The target is a ribosome silencing factor from Succinivibrio.

Target sequence: MQTENHNTENLLERCLSILSDSKAHDIVNIDVSKASSLCDNAVICTGTSNRHVSAIAKRLEDKLYEYGYKHITLSGEQTGEWVIADLGEVMVHIMQDEVRRRYELDDLFNCMALGEA

Starting nanobody, numbered sequentially along the chain: QVQLQESGGGLVQAGGSLRLSCAGSGRISDFLQVAWFRQAPGKEREFVSSILLPVDHPVYRDSVKGRFTIARDNAANAVYLQMNSLKPEDTAVYYCAAVDEDTYQKYWGQGTQVTVSS

Here is the predicted structure of the unmutated complex.
């Protein structure tokens, strides 16, 4: 559905740009709209430390708030090992390398499928 | 074989609350994800809520946001679904489902009836 929709397409583009500017590594964007009714895109990236992961998450939240996106939920930010930024139609996974290696991208995608209606 | 067990269902008046619990034979924290689904008579099973356990990230169906809360209870070795401000349309059999953290095998409970009277 195309809705004159600067928000959805701009959201993904802005997320990717902010992650790159925050020096996140190995940024991967996966279109999951056919496999999940909960979001359209899963974005996965790597931070180099718990502080870097938390900083990426905070910068993402702050910059997106400046763009007017107010429905952002962060989880896991206390530890910085794996932070989820739930933006609704885009879900961002910010992970340390060890955690990302433990959970393969395909398996992570499959686990989220239990959340479908 | 791991089997999930739901509890806490019952009959409640509209506006009331119920708390469902989902437990298995092992540690609940050994699951990657736990979810609740529900099915009303004559309808398809639908997603209600899920939690991604390594990060405690909850997701909710829009119609239950703000009324339902999913969380882990480590002391009880369970995941619960707190259902507040219940409505007649919440009437259904509620099922717990989980994905094993290591094998990614999926497990389902037998279901518990929730009935909300007007």
């Amino acid at each position: 559905m195309q809705t004159e929709n600067h928000n959805t397409e701009n959201l993904l583009e802005r997320c990717l740009s902010i992650l790159s500017d925050s020096k996140a590594h190995d940024i991967v964007n996966i279109d999951v709209s056919k496999a999940s009714s909960l979001c359209d895109n899963a974005v996965i990236c790597t931070g180099t430390s718990n502080r870097h992961v938390s900083a990426i998450a905070k910068r993402l939240e702050d910059k997106l708030y400046e763009y007017g996106y107010k429905h952002i939920t962060l989880s896991g930010e206390q530890t910085g090992e794996w932070v989820i930024a739930d933006l609704g139609e885009v879900m961002v996974h910010i992970m340390q390398d060890e955690v990302r290696r433990r959970y393969e991208l395909d398996d992570l995608f499959n686990c989220m499928a239990l959340g479908e209606a | 074989q791991v089997q999930l067990q739901e509890s806490g269902g019952g009959l409640v008046q509209a506006g009331g609350s119920l708390r469902l619990s989902c437990a298995g034979s092992g540690r609940i924290s050994d699951f990657l994800q736990v979810a609740w689904f529900r099915q009303a008579p004559g309808k398809e099973r639908e997603f209600v809520s899920s939690i991604l356990l390594p990060v405690d990230h909850p997701v909710y169906r829009d119609s239950v946001k703000g009324r339902f809360t999913i969380a882990r209870d480590n002391a009880a070795n369970a995941v619960y679904l707190q259902m507040n401000s219940l409505k007649p349309e919440d009437t259904a059999v509620y099922y717990c489902a989980a994905v094993d953290e290591d094998t990614y095998q999926k497990y389902w409970g037998q279901g518990t009836q929730v009935t909300v009277s007007s």

All structures and verdicts on binding below are predictions from computer modeling of the interface, not measurements.

The first variant, L32E+S50Y, was predicted to be severely damaging. Leu32 in the binder's CDR1 had packed against target Tyr103 and Cys111, while Ser50 in CDR2 only grazed target Gly115. The variant could not be placed reliably on the target. A charge at a nonpolar contact and a large ring in place of a small serine were both plausible liabilities, and the starting design remained the current lead.

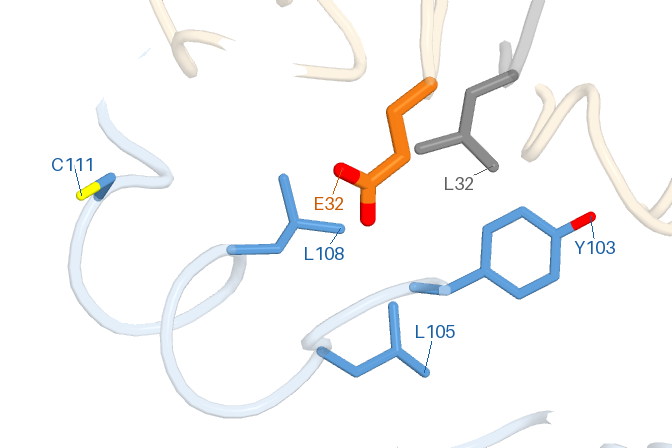
L32E near target Tyr103, Leu105, Leu108 and Cys111, with the old side chain in gray, the new one in orange and target residues in blue. Dashes in these pictures mark polar contacts in a single prediction; some don't hold up in repeat predictions, and the text doesn't count them.

Q33K+L52W was predicted to be clearly advantageous and became the current lead. In CDR2, Leu52 had touched only target Trp82, whereas Trp52 also reached Ile84, His93 and Phe109, suggesting that the broad indole filled a surface the leucine could not span. In CDR1, Gln33 had hydrogen-bonded to the backbone of target Cys111, but Lys33 found no lasting partner.

The binder also shifted. Its Pro54 gained packing on target Tyr103, and its Tyr104 gained a hydrogen bond to that residue's backbone, while some contacts with target Leu38, Cys111 and Gly115 were lost.

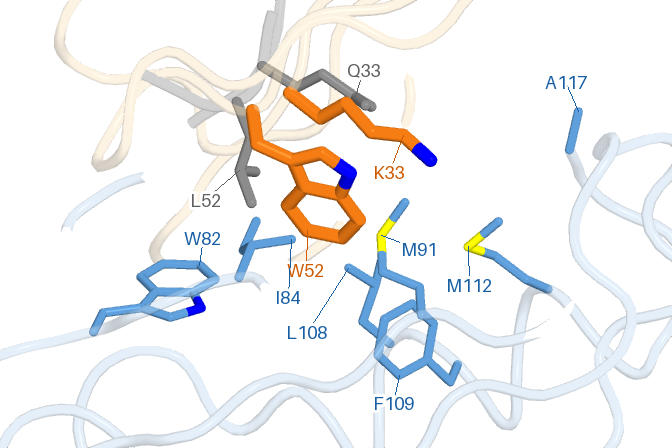
L52W and Q33K, with target Trp82, Ile84, Met91, Phe109 and Met112.

For H57L+V99F+Y104R, the prediction was heavily damaging, and no dependable binding pose emerged. His57 in CDR2 had lain across the target's strands, hydrogen-bonding to Ser75 and Asp86, which a leucine side chain cannot do. In CDR3, Val99 had only brushed target Leu108, and Tyr104 had hydrogen-bonded to target Tyr103 and Glu104. Losing the histidine's bonds was a likely cost, although the three edits could not be separated.

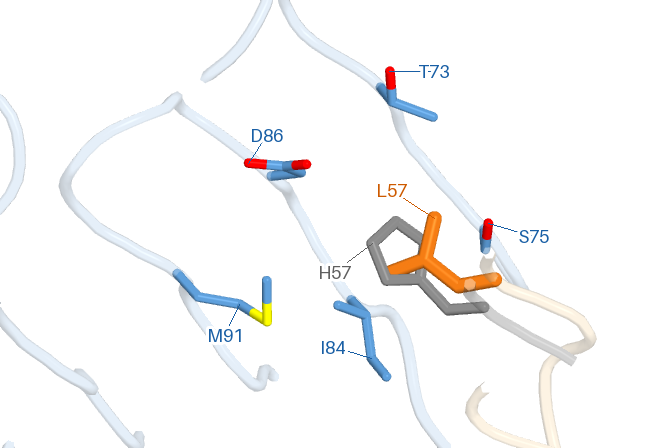
H57L, with target Thr73, Ser75, Ile84, Asp86 and Met91.

The single edit K106G was predicted to be strongly damaging. Lys106 in CDR3 had formed a salt bridge with target Glu116, and glycine made no stable contact. The lost bridge need not have been the main cause, since glycine also makes a backbone more flexible and may have loosened the loop.

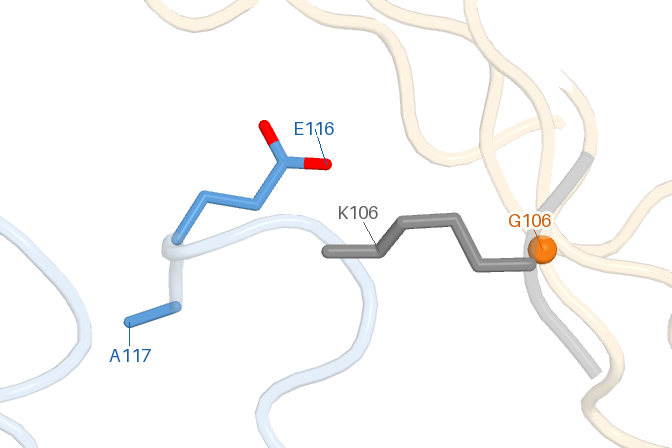
K106G, with target Glu116 and Ala117.

L32I+V59Y+Y104F was predicted to be very damaging. Binder Ile32 kept the leucine's packing on target Trp82 and Tyr103 and exchanged Leu105 for Leu108. Tyr59 in CDR2 packed on target Leu38 and Met91, where valine had made only glancing contacts. Binder Phe104 lay against target Glu104, Asp107 and Leu108 but, lacking a hydroxyl, made neither of the tyrosine's hydrogen bonds. The added packing may not have repaid that polar loss, or the bulk at binder position 59 may have been unwelcome.

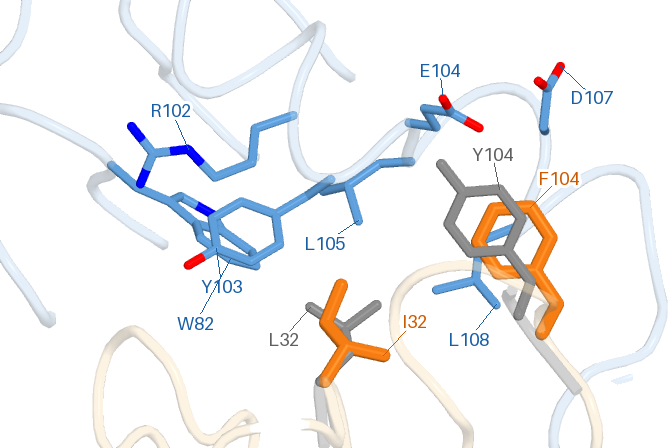
Y104F and L32I, with target Trp82, Tyr103, Glu104, Asp107 and Leu108.

The reversion W52L was predicted to be severely damaging, leaving the binder without a well-defined pose. It removed the ring that had spanned target Trp82, Ile84, His93 and Phe109. Because binder Lys33 was still present, this variant pointed to the tryptophan as the source of the earlier gain.

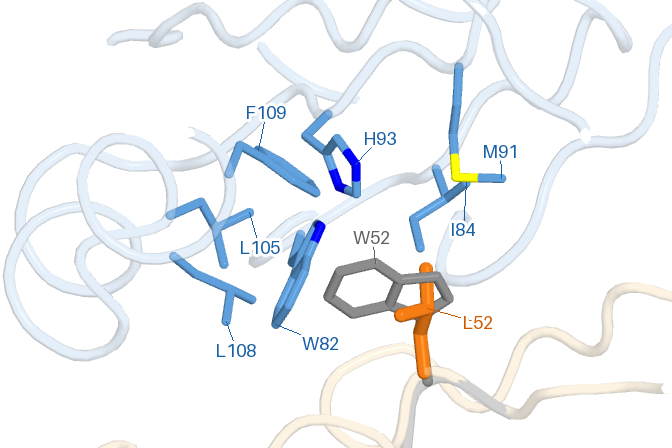
W52L laid onto the earlier design's pose, with target Trp82, Ile84, His93 and Phe109.

P54L was predicted to be damaging, plainly but not severely. In CDR2, leucine packed against the same target residues as proline, Trp82 and Tyr103, so the contacts did not explain the decline. Proline restricts its own backbone and may have held the loop in a shape that suited these two rings.

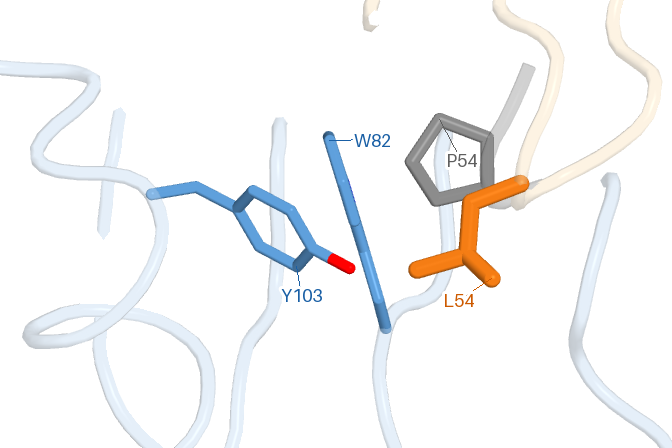
P54L, with target Trp82 and Tyr103.

L32F+Y104H+K106L was predicted to be highly damaging, and the modeling settled on no clear complex. Binder Leu32 had nestled against target Trp82, Tyr103 and Leu105, where a rigid phenyl ring may not have fitted. In CDR3, histidine had a shorter reach than the tyrosine that had bonded to target Tyr103 and Glu104, and leucine could not pair with target Glu116 as lysine had. Any of these might have contributed.

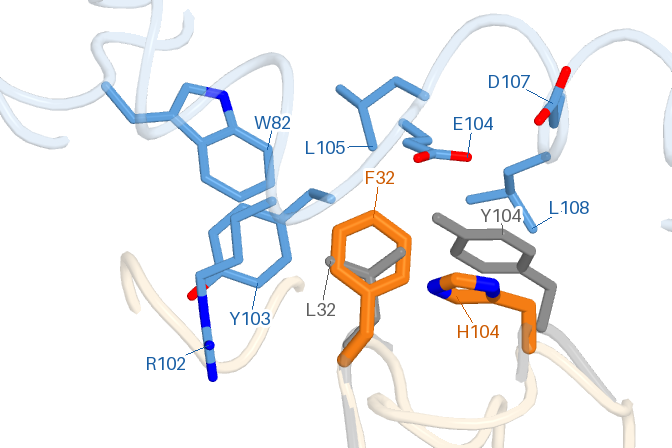
Y104H and L32F laid onto the earlier design's pose, with target Trp82, Tyr103, Glu104 and Leu105.

On its own, L32I was predicted to be clearly advantageous, and it was carried into the current lead. The isoleucine again kept target Trp82 and Tyr103 and touched Leu108 instead of Leu105. Binder Val55 gained packing on target Ser75, and binder Tyr104 on target Asp107. Moving the branch point of an equally large side chain apparently improved the fit. The result also suggested that the earlier loss with L32I+V59Y+Y104F came from one or both of the other edits.

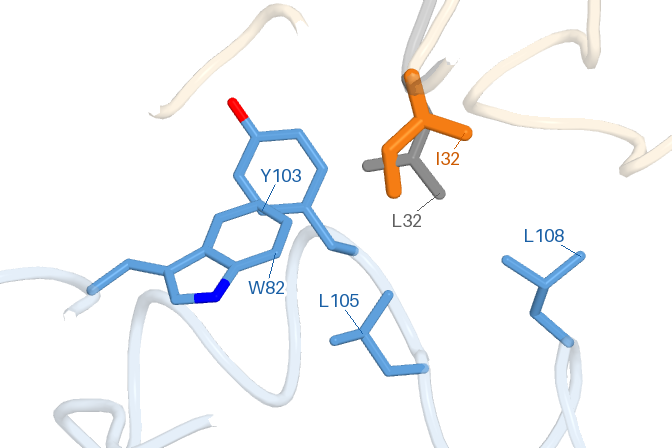
L32I, with target Trp82, Tyr103, Leu105 and Leu108.

A strongly damaging effect was predicted for V55D+V59A+V99M, which had no trustworthy pose. Val55 in CDR2 had packed on target Ser75, Trp82 and Ile84, while the binder's valines at 59 and 99 had scarcely met the target. Aspartate was the likeliest culprit, since pressing a carboxylate against a largely nonpolar patch strips away its water, but it was not tested alone.

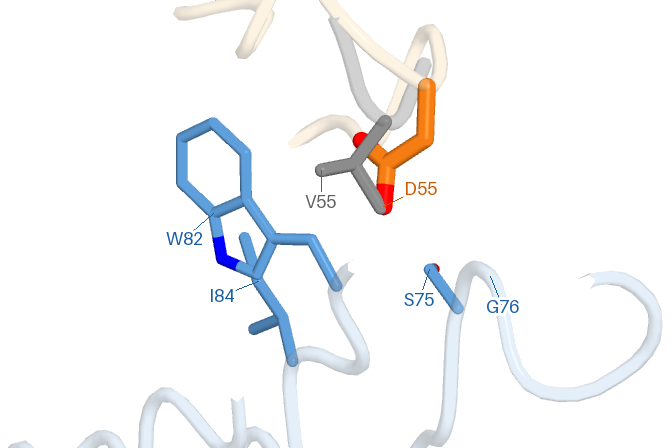
V55D laid onto the earlier design's pose, with target Ser75, Gly76, Trp82 and Ile84.

E101I was predicted to be tolerated, with essentially no change, and was not carried forward. Glu101 in CDR3 had packed against target Tyr103, and isoleucine did the same. In this design, the contact seemed to need only some hydrocarbon beside the ring, which either residue could supply.

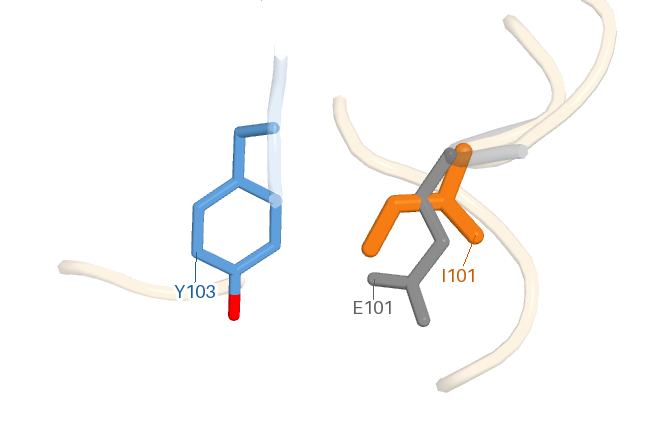
E101I, with target Tyr103.

H57N was predicted to be severely damaging. Binder His57 had packed on target Thr73, Ser75, Ile84 and Asp86 and hydrogen-bonded to Ser75 and Asp86. Asparagine bonded instead to the backbone of target Ser75 and Trp82, and lost Thr73 and Asp86. The pose shifted, and although the binder picked up some contacts elsewhere, its Val55 came away from target Ser75 and Ile84. Polarity alone was evidently insufficient, and the reach and geometry of the imidazole probably kept CDR2 aligned on the strands.

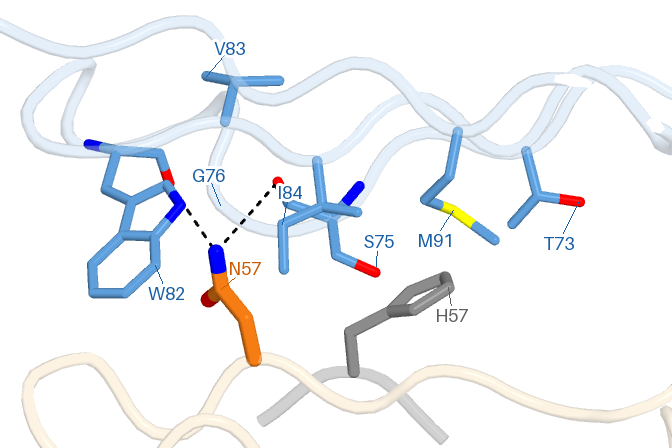
H57N, with target Thr73, Ser75, Trp82 and Ile84.

The pair I32A+P54A was predicted to be very damaging, with no reliable placement of the binder. Both original residues had packed on target Trp82 and Tyr103, and Ile32 had also reached target Leu108. Two methyl groups presumably left much of this aromatic patch uncovered.

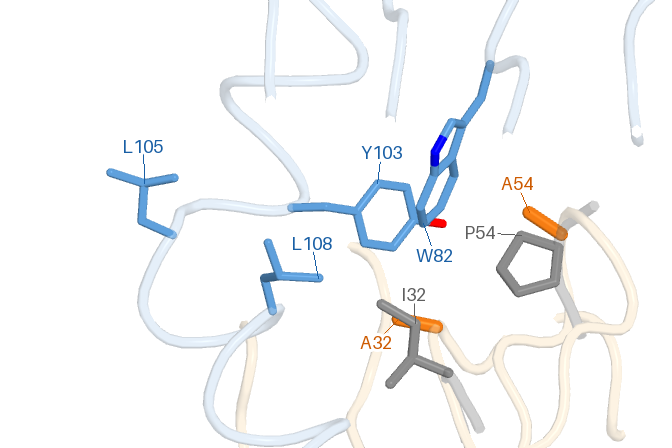
I32A and P54A, with target Trp82, Tyr103, Leu105 and Leu108.

I32S alone was also predicted to be heavily damaging and gave no convincing pose. Serine is small and polar, a poor substitute for isoleucine against target Trp82, Tyr103 and Leu108. This isolated edit supported the inference that binder position 32 needed a substantial nonpolar side chain.

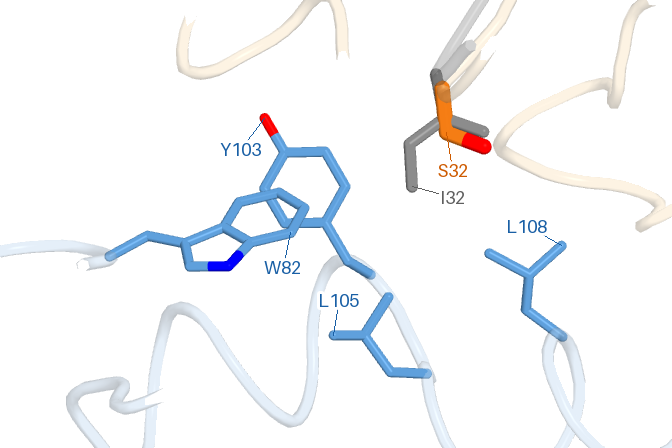
I32S, with target Trp82, Tyr103, Leu105 and Leu108.

V99T+Y104K+K106Q was predicted to be distinctly advantageous, and all three CDR3 edits entered the current lead. Binder Lys104 kept the hydrogen bond to the backbone of target Tyr103 and the packing on Leu108. Where tyrosine had hydrogen-bonded to target Glu104, lysine formed a salt bridge, its long hydrocarbon stem and charged tip suiting a site with both nonpolar and acidic parts.

Binder Thr99, like valine, only skimmed target Leu108. Binder Lys106 had already lost its regular contact with the target, and glutamine made none either, so the old bridge to target Glu116 appeared dispensable. The new salt bridge was the most visible explanation for the gain, but no variant isolated it.

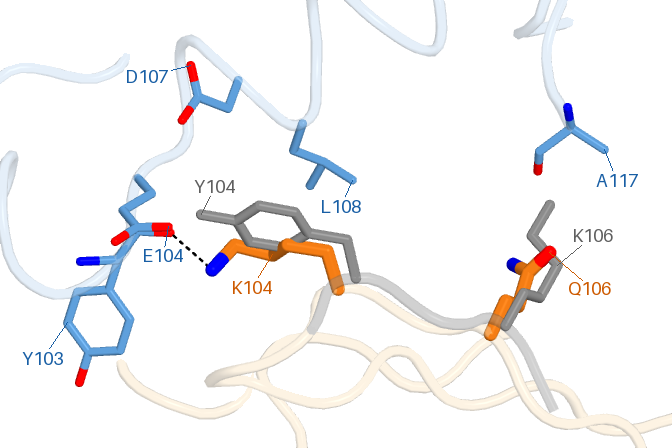
Y104K and K106Q, with target Tyr103, Glu104, Asp107, Leu108 and Ala117.

I32Y+P54R+V55I was predicted to be severely damaging, and its pose could not be established. All three binder positions had packed on target Trp82, with Ile32 and Pro54 also meeting Tyr103, and Val55 meeting Ser75 and Ile84. Every replacement was larger and arginine added a charge, so crowding around the target's tryptophan was a reasonable explanation.

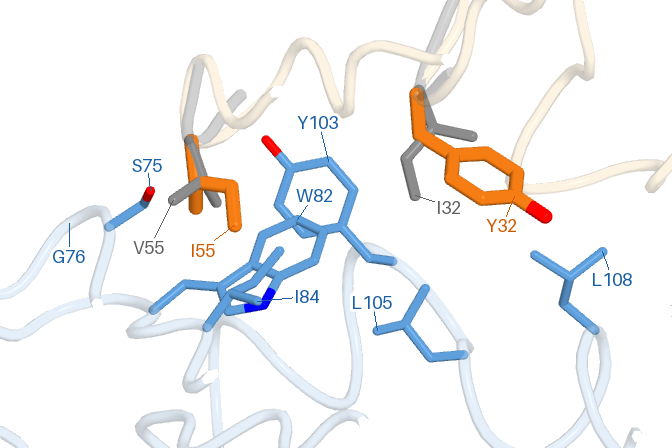
V55I and I32Y laid onto the earlier design's pose, with target Ser75, Trp82, Ile84 and Tyr103.

For P54R+V55Y+E101L, the prediction was strongly damaging. The binder adopted a different pose. Its Arg54 left target Trp82 and Tyr103 for a salt bridge with Asp86 and packing on Met91. Its Tyr55 lodged among target residues including Ser36, Ala42, Met91, Phe109 and Met112, and hydrogen-bonded to His93. Binder Leu101 lay on target Ser75, whereas glutamate had packed on Tyr103 and, in the current lead, paired with Arg102. These extensive new contacts apparently did not make up for abandoning the original arrangement.

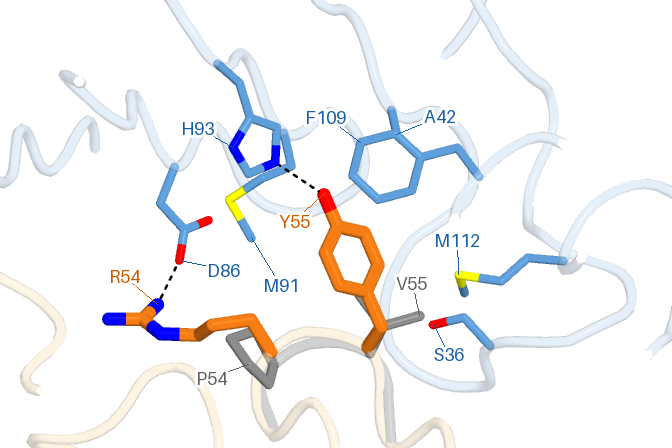
V55Y and P54R, with the old binder laid onto the new pose, near target Ser36, Asp86, Met91, His93 and Phe109.

I32L+W52L+K104Y restored three starting residues and was predicted to be highly damaging, with no dependable pose. It changed the binder's fit against target Trp82 and Tyr103, removed the ring reaching Ile84, His93 and Phe109, and gave up the salt bridge to Glu104. W52L had caused a similar collapse alone and could have accounted for much of this one.

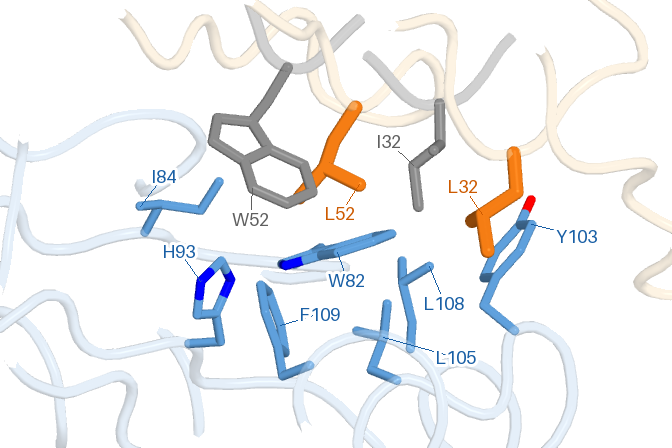
W52L and I32L, with target Trp82, Ile84, His93, Tyr103 and Phe109.

H57Y+K104L was predicted to be very damaging, and it too could not be positioned with confidence. Tyrosine was probably too long to reproduce the bonds from binder His57 to target Ser75 and Asp86. Leucine at binder position 104 could offer packing but no charge for target Glu104. Both polar anchors changed together, so neither could take the blame alone.

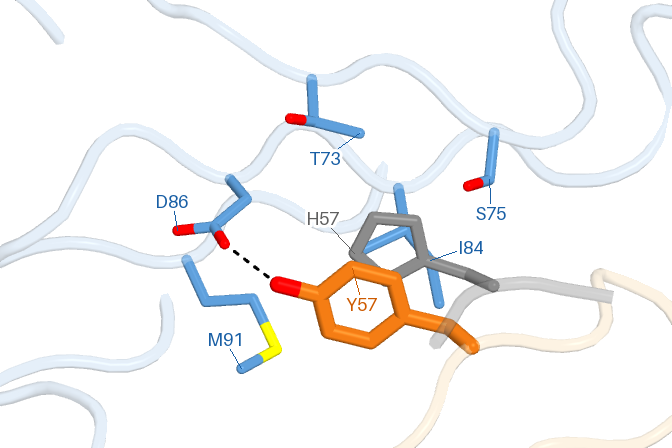
H57Y, with target Thr73, Ser75, Ile84, Asp86 and Met91.

The best design overall was therefore L32I+Q33K+L52W+V99T+Y104K+K106Q. It was predicted to bind far better than the starting nanobody, through a confidently modeled interface.

Final sequence: QVQLQESGGGLVQAGGSLRLSCAGSGRISDFIKVAWFRQAPGKEREFVSSIWLPVDHPVYRDSVKGRFTIARDNAANAVYLQMNSLKPEDTAVYYCAATDEDTKQQYWGQGTQVTVSS

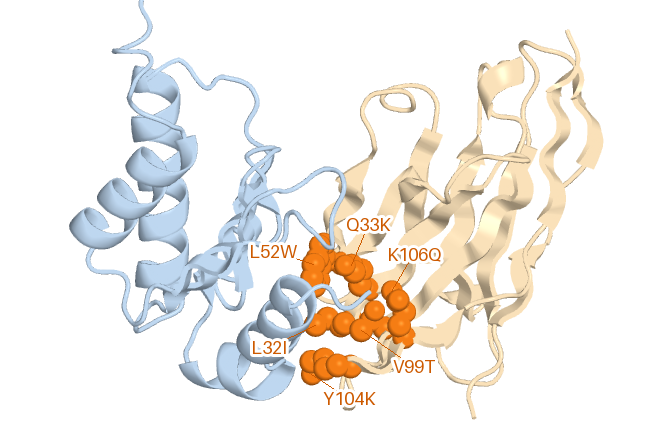
The whole final complex, with the target in pale blue, the binder in pale orange and the side chains that differ from the start as orange spheres.

For this target, the predictions favored close nonpolar packing around its Trp82 and Tyr103, flanked by polar anchors. The binder did best with tryptophan at position 52 to span target Trp82, Ile84, His93 and Phe109, a medium-sized aliphatic residue at 32, preferably isoleucine, and the compact Pro54 and Val55. Framework Phe47 added packing on target Leu38.

On one flank, the predictions favored binder His57, bonded to target Ser75 and Asp86. On the other, they favored a residue at binder position 104 that could hydrogen-bond to the backbone of target Tyr103 and engage target Glu104, as lysine did in the best design. Binder position 101 appeared more forgiving, although the retained glutamate paired with target Arg102. Binder positions 33, 99 and 106 contributed little direct contact.

The single edits argued against shrinking binder Trp52, replacing His57 or Pro54, and putting serine at 32 or glycine at 106. Less certainly, because the edits came in groups, the predictions disfavored charges or large rings at binder positions 32, 54 and 55, and purely nonpolar side chains at 104.